Side-chain changes in a minibinder against Sigma-W factor

A tryptophan, with its broad, flat ring, is the most distinctive residue of this site on the Sigma-W factor of Capnocytophaga canimorsus. It belongs to a mostly helical surface that mixes nonpolar side chains with acidic and other polar ones. The binder is a helical miniprotein of 90 residues.

Target sequence: MNNQEILSKKIKEAKEGNQKAFSYLLDEFWTDVYNFQQKRIGDENDVEDVVIQTFAKAFDKINTYNEEFAFKTWLIAISKNVHVDMIRDRKRSLLHTFRPEENEVITIADETPTVEDRLIIEQNLHRLLICIKQLKEPYRTIIQLRYLQEKSYKEIAEITANTLSNVKVVLLRAKKMLAEIIRNS

Starting binder sequence: MSEEEIEEEVDRLGKVLKKIMEMKSIKEAAKFIKREASKSPLSPSNIRKAFGLVMWLKLKAQRTGGKVDYEEELKRFREFLRELFEEELQ

Predicted structure:
């Protein structure tokens, strides 16, 4: 059984509530999520808190995992939301710590979230997938391979029967088109 | 590590599960887990597995309005912990 077949089996078992399958998935992906968040968060204790909460939420939401995403990609998206939630909780705590007469703190709290904030907060994998599906070929396929399935440029070139140079050019164009679709969504 | 020491730690971690299930805040639960993890003789890798599972059970209980067979989940958690200790002896 190859690694992809093992992973698919463990995800299926995790959807059924199997504790050993969750243990396997945590082992397999802990470092990936940790390394991602370590680059964004300076405090090692905060990194570990975010990663633990990430796996807990992922385990609870495993039935919503869409196989069009690499499992690593899905976990990292959840970890971004966990980190945003931690930042917002700290902002609220700081606002309660500062005296209200120092107006700068109070007036910030009521701003409408930006589009990017909404995407992060809402765990917008589903919205991202909807936006990706609006791309025409070959852009949709190459984005899916690169960013949802985390294939290398070489692997994409082999899968799509393209040169490495052409893969890079098409990806650049696809990213620009996707950014426009996300901005207008 | 003696078998008696393993059972004492399994009992302690079972109490951690019980305490966490009583907490209202997921974030407070994560902080409590981190303090209890620093006391564990399990490797960092294995203690993460144990506490990832505890946090998952907490979220499940909250989502289902407490419709979790706590006694069965505690039994399964204790067995899971014993398996982790066996792995560390190898």
């Amino acid at each position: 059984m190859n690694n992809q077949e093992i992973l698919s089996k463990k995800i299926k078992e995790a959807k059924e509530g199997n504790q050993k399958a969750f243990s396997y998935l945590l082992d397999e992906f802990w470092t990936d999520v940790y390394n991602f968040q370590q680059k964004r968060i300076g405090d090692e204790n905060d990194v570990e808190d975010v990663v633990i909460q990430t796996f807990a939420k992922a385990f609870d939401k495993i039935n919503t995992y869409n196989e069009e995403f690499a499992f690593k990609t899905w976990l990292i998206a959840i970890s971004k939301n966990v980190h945003v939630d931690m930042i917002r909780d700290r902002k609220r705590s700081l606002l309660h710590t500062f005296r209200p007469e120092e107006n700068e703190v109070i007036t910030i709290a009521d701003e409408t979230p930006t589009v990017e904030d909404r995407l992060i907060i809402e765990q917008n994998l589903h919205r991202l997938l909807i936006c990706i599906k609006q791309l025409k070929e070959p852009y949709r396929t190459i984005i899916q391979l690169r960013y949802l399935q985390e294939k290398s440029y070489k692997e994409i070139a082999e899968i799509t029967a393209n040169t490495l140079s052409n893969v890079k050019v098409v990806l650049l164009r696809a990213k620009k088109m996707l950014a426009e679709i996300i901005r207008n969504s | 590590m003696s078998e008696e020491e393993i059972e004492e730690e399994v009992d302690r971690l079972g109490k951690v599960l019980k305490k966490i299930m009583e907490m209202k805040s997921i974030k407070e639960a994560a902080k409590f887990i981190k303090r209890e993890a620093s006391k564990s003789p399990l490797s960092p890798s294995n203690i993460r597995k144990a506490f990832g599972l505890v946090m998952w059970l907490k979220l499940k209980a909250q989502r289902t309005g407490g419709k979790v067979d706590y006694e069965e989940e505690l039994k399964r958690f204790r067995e899971f912990l014993r398996e982790l200790f066996e792995e560390e002896l190898q």

All structures here are predictions, and every effect on binding is computed from them rather than measured. Each mutant is made from the current lead, meaning the best design so far, and compared with it.

1. What does G52W do in the binder's third helix, where G52 only grazes the target's L26 and A56? Computed binding goes down, and the starting design remains the current lead. The mutant cannot be placed on the target with confidence, so it offers no new contacts to interpret. Glycine lets helices approach each other closely, and there may be too little room here for the largest side chain.

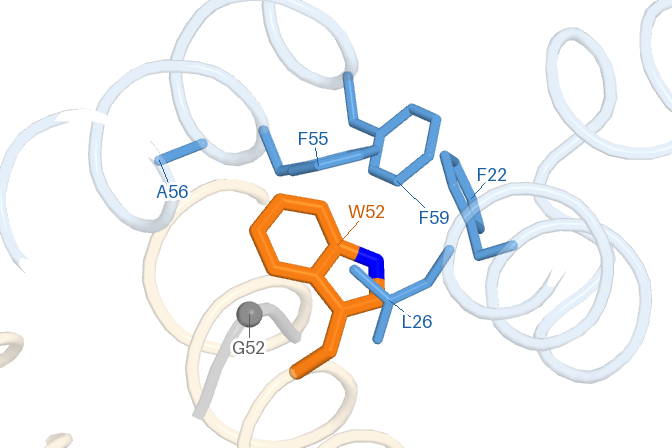
G52W is shown near target residues F22, L26, F55, A56 and F59, with the old side chain in gray, the new one in orange and the target's residues in blue. Only one of the repeated predictions is pictured each time, with dashes for its possible hydrogen bonds; the text counts only contacts that most of the models share.

2. How does L53W fare one position along, where the binder's leucine rests against the target's Q19? This mutant scores above the starting design and becomes the current lead. W53 lies against the target's Q19 and K20, and its backbone hydrogen-bonds to Q19 and S23. The binder also shifts: its R48 gains contact with the target's L26 and D27, and its K34 pairs with the target's E48, while some second-helix contacts with the target's N45, Q53 and D89 are lost. The gain may come from the new seating as well as the larger ring.

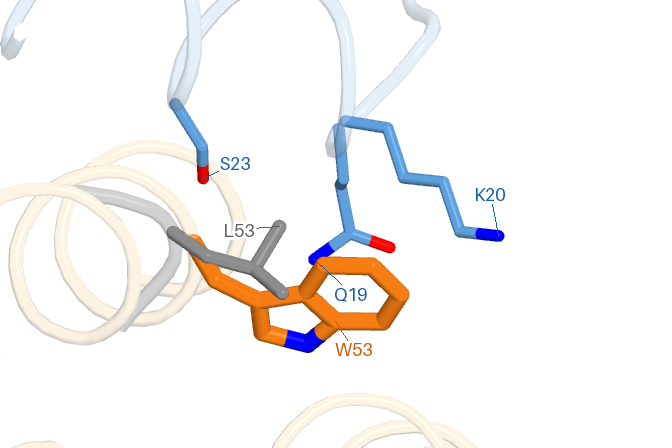
L53W is shown with target residues Q19, K20 and S23, the old binder laid onto the new pose.

3. The binder's S45 hydrogen-bonds to the target's D27, so what follows from S45Y? Computed binding drops sharply, and serine is kept. No reliable arrangement of the complex emerges. Tyrosine also has a hydroxyl, but carries it at the far end of a bulky ring, probably too far out to reproduce the short serine bond.

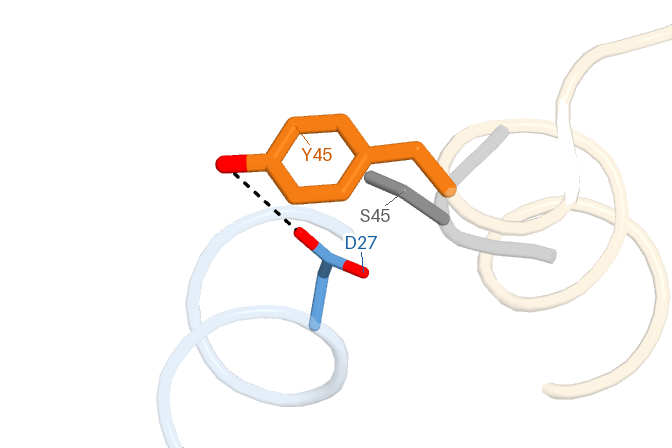
S45Y is shown beside the target's D27.

4. What happens with R48F, at a binder arginine that lies along the target's L26, D27 and W30 and forms a salt bridge with D27? The mutant scores below the current lead and is set aside. Phenylalanine touches the same three residues but cannot make the salt bridge, and the backbone bond from the binder's W53 to the target's Q19 also disappears. Packing alone seems to replace only part of what arginine supplies.

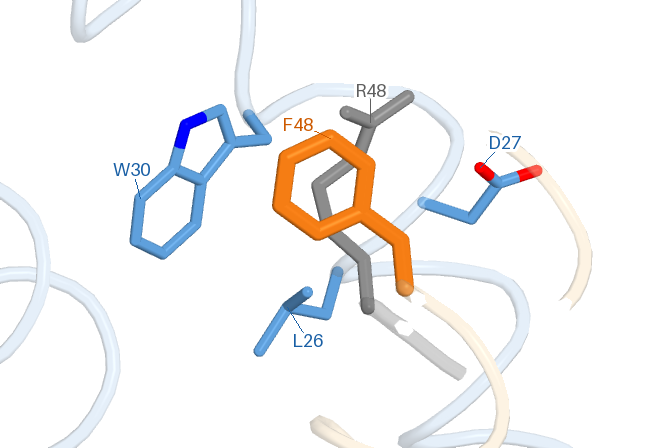
R48F is shown with the target's L26, D27 and W30.

5. Where does R63H leave the design, given that the binder's R63 forms a salt bridge with the target's D60? Computed binding goes down, so arginine stays. Histidine hardly reaches D60. Farther away, the binder's R48 stops packing against the target's D27, and the binder's F51 loses the target's W30 and I52. Being shorter and mostly uncharged at neutral pH, histidine is likely a poor partner for this aspartate.

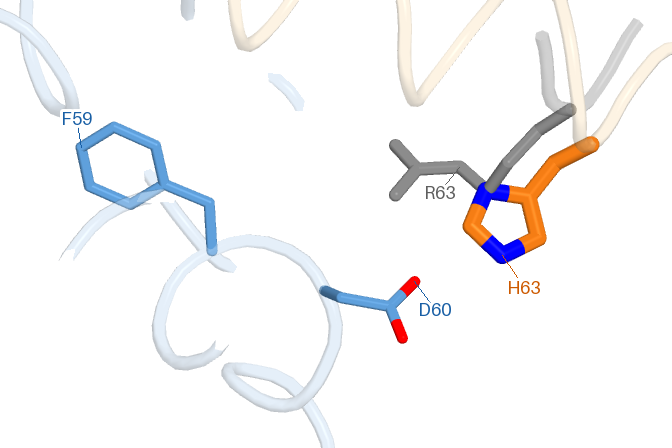
R63H is shown next to the target's F59 and D60.

6. What is the effect of R48D, which replaces the binder arginine that covers the target's L26 and W30 and pairs with D27? It scores far below the current lead and is not carried forward. The prediction settles on no dependable binding position. A plausible reason is that aspartate is too short to cover the nonpolar surface and brings a negative charge close to the target's D27.

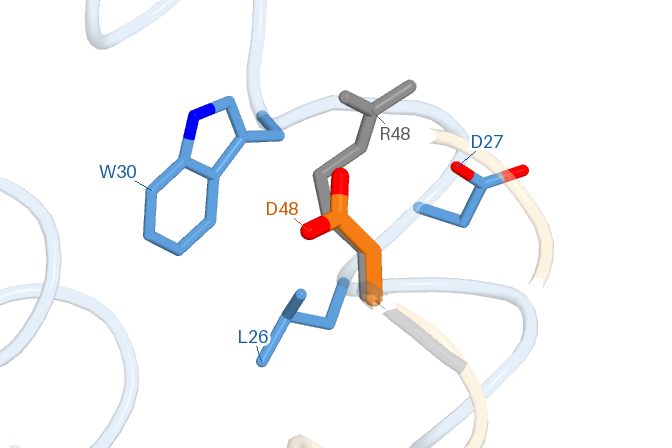
R48D is shown with target residues L26, D27 and W30, the mutant laid onto the earlier design's pose.

7. In the binder's fourth helix, F80 sits against the target's K20 and S23; what does F80I bring? Computed binding falls a long way, and phenylalanine stays. The placement of the mutant is too uncertain to read contacts from. The smaller, branched isoleucine may fail to reach the target, or it may disturb the packing of the binder's own helices.

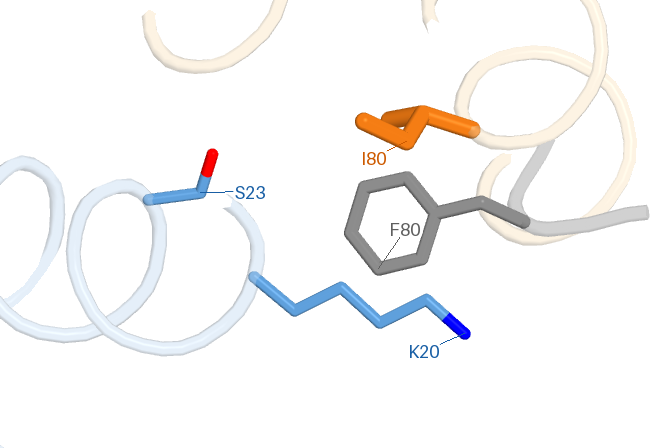
F80I is shown alongside the target's K20 and S23.

8. How does the design respond to S45K, at the binder serine that hydrogen-bonds to the target's D27? The mutant scores far below the current lead and is dropped. Lysine touches D27, but makes neither a hydrogen bond nor a salt bridge with it. Packing is also lost between the binder's R48 and that aspartate, and between the binder's F51 and the target's W30 and I52. Together with S45Y, this suggests that small size and bond geometry matter more here than opposite charge.

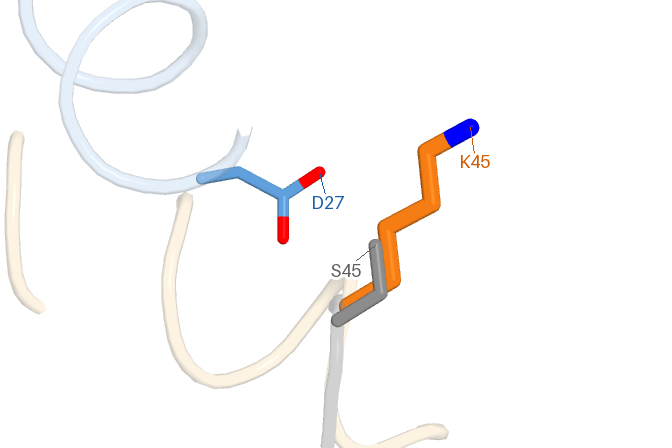
S45K is shown with the target's D27.

9. What comes of R63E, which reverses the charge of the binder residue paired with the target's D60? Computed binding goes down steeply, leaving the current lead in place. Glutamate finds no lasting contact with the target. The binder's W56 picks up the target's I62, but the binder's R48 and F51 lose the same packing as in R63H. Repulsion from D60 would explain why glutamate costs more than histidine.

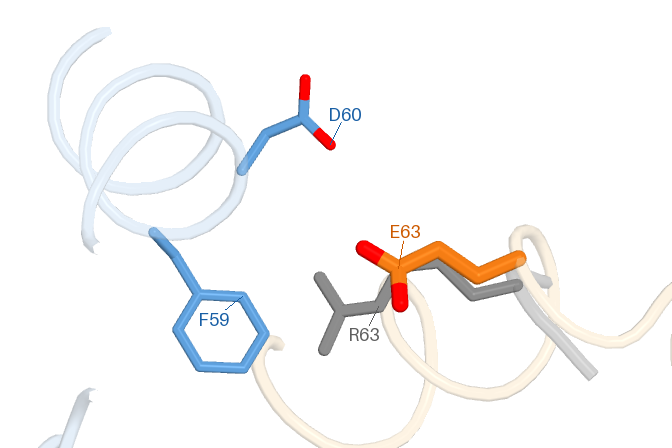
R63E is shown near the target's F59 and D60.

10. How does R48S compare, with a small polar group replacing the binder arginine that spans the target's L26, D27 and W30? It scores far below the current lead, so arginine is retained. The modelled complex has no trustworthy pose. Serine adds no negative charge, so repulsion cannot account for every loss at this position; the missing reach and positive charge probably matter in themselves.

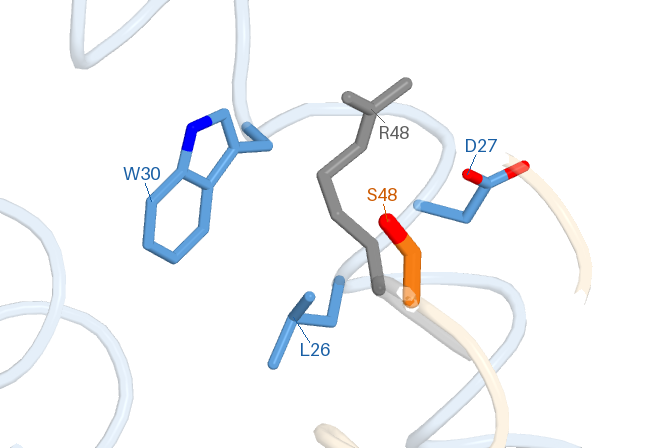
R48S is shown beside the target's L26, D27 and W30.

11. What does M55I change, where the binder's methionine nestles against the target's F55, A56 and F59? Computed binding goes up by a large margin, making L53W+M55I the current lead. Isoleucine keeps A56 and F59 but gives up the target's F55. Elsewhere, the binder's I26 now meets the target's A56, and the binder's W56 and K60 both hydrogen-bond to the target's Q19. The local contacts alone do not explain the gain. Perhaps the compact, less flexible side chain lets its neighbors settle closer.

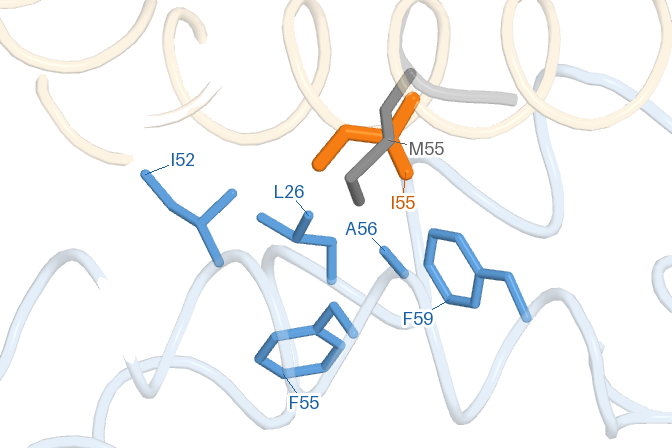
M55I is shown among the target's L26, I52, F55, A56 and F59.

12. The binder's W56 touches the target's G17, Q19, F22 and F59, and hydrogen-bonds to Q19 and the G17 backbone; what does W56F do? The mutant scores below the current lead, and tryptophan stays. Phenylalanine still touches G17, Q19 and F22, but loses F59 and both hydrogen bonds. The binder's K60 also loses its bond to the target's Q19, and the binder's R48 its packing against the target's D27. This spot appears to suit both the breadth of tryptophan and its ring NH.

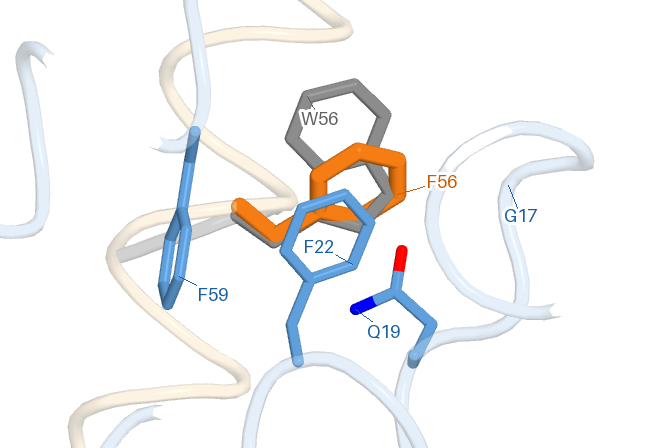
W56F is shown with the target's G17, Q19, F22 and F59.

13. What about R63K, at the binder arginine that now holds the target's D60 by a salt bridge and a hydrogen bond to its backbone? Computed binding is essentially unchanged, and the current lead keeps arginine. Lysine lies against D60 and preserves the salt bridge, though the backbone bond goes, as does the bond from the binder's K60 to the target's Q19. Set beside histidine and glutamate, it suggests that a long, positive side chain is the main requirement.

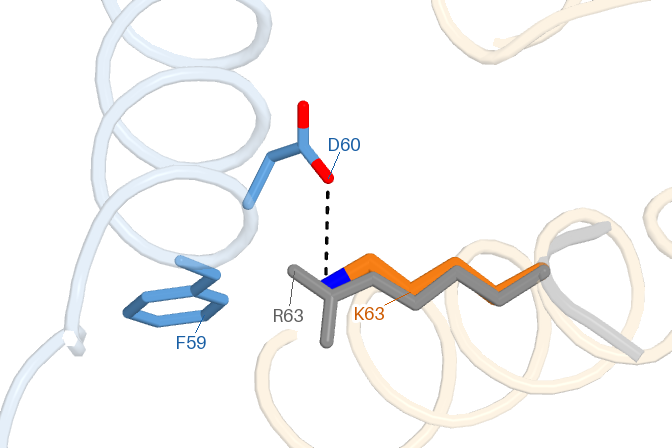
R63K is shown alongside the target's F59 and D60.

14. Which way does R48V move the design, when the binder's arginine contacts the target's L26 and W30 and bridges to D27? Computed binding goes far down, and the mutation is left behind. Valine touches L26 and D27 but misses W30 and forms no salt bridge. Three other binder-to-target contacts vanish: K27 with D89, W53 with K20, and the W56 hydrogen bond to Q19. Of the replacements tried here, only phenylalanine is seen to reach W30, which may explain its smaller penalty.

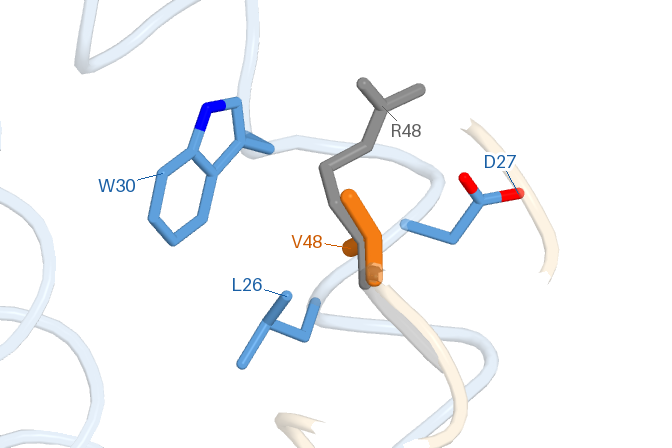
R48V is shown near the target's L26, D27 and W30.

15. What results from F51M, where the binder's phenylalanine now only brushes the target's L26? The mutant scores above the current lead and takes its place. Methionine fits against the target's L26, W30 and I52. The binder's K27 trades its salt bridge with the target's D89 for one with D49 and also meets I52. Meanwhile, the binder's I26 and F80 lose touch with the target's A56 and K20, respectively. A flexible nonpolar chain probably follows this patch more closely than a rigid ring.

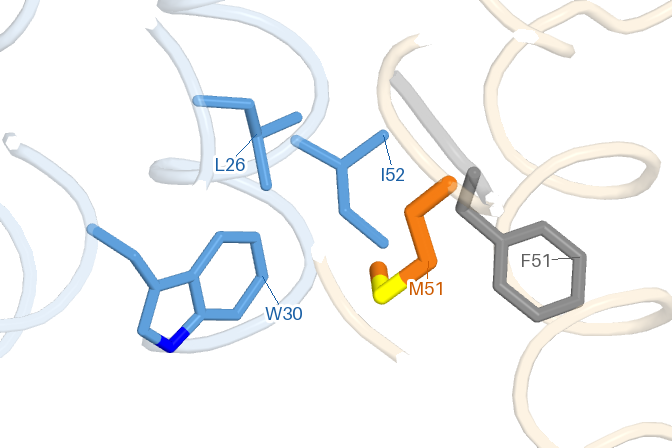
F51M is shown with the target's L26, W30 and I52.

The best design overall is L53W+M55I+F51M. Its computed binding is far above that of the start, and its interface is predicted with confidence.

Final binder sequence: MSEEEIEEEVDRLGKVLKKIMEMKSIKEAAKFIKREASKSPLSPSNIRKAMGWVIWLKLKAQRTGGKVDYEEELKRFREFLRELFEEELQ

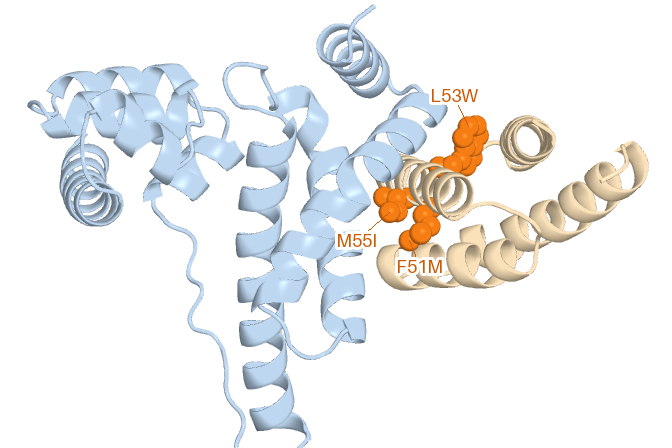
The whole final complex is shown with the target in pale blue, the binder in pale orange and the side chains that differ from the start as orange spheres.

Against this target, the predictions favor a binder whose third helix carries most of the interface, with a nonpolar middle. They prefer flexible methionine at binder position 51, against the target's L26, W30 and I52, and compact isoleucine at 55, against the target's A56 and F59. Tryptophan is favored at binder position 53, beside the target's Q19, and at 56, where it spans the target's F22 and F59 and bonds to the G17 backbone.

On either side, the target's aspartates call for polar partners. D27 is best served by a small serine at binder position 45 and by arginine at 48, which supplies both reach and charge. The target's D60 accepts arginine or lysine at binder position 63. The fourth helix adds phenylalanine at 80, against the target's S23. Further modelled salt bridges, untested by mutation, join second-helix lysines to the target's E48 and D49, and the binder's E83 to the target's K20.

In the binder, the predictions argue against bulky side chains at 45 and 52, short, neutral or acidic replacements at 48 and 63, and smaller substitutes for W56 and F80.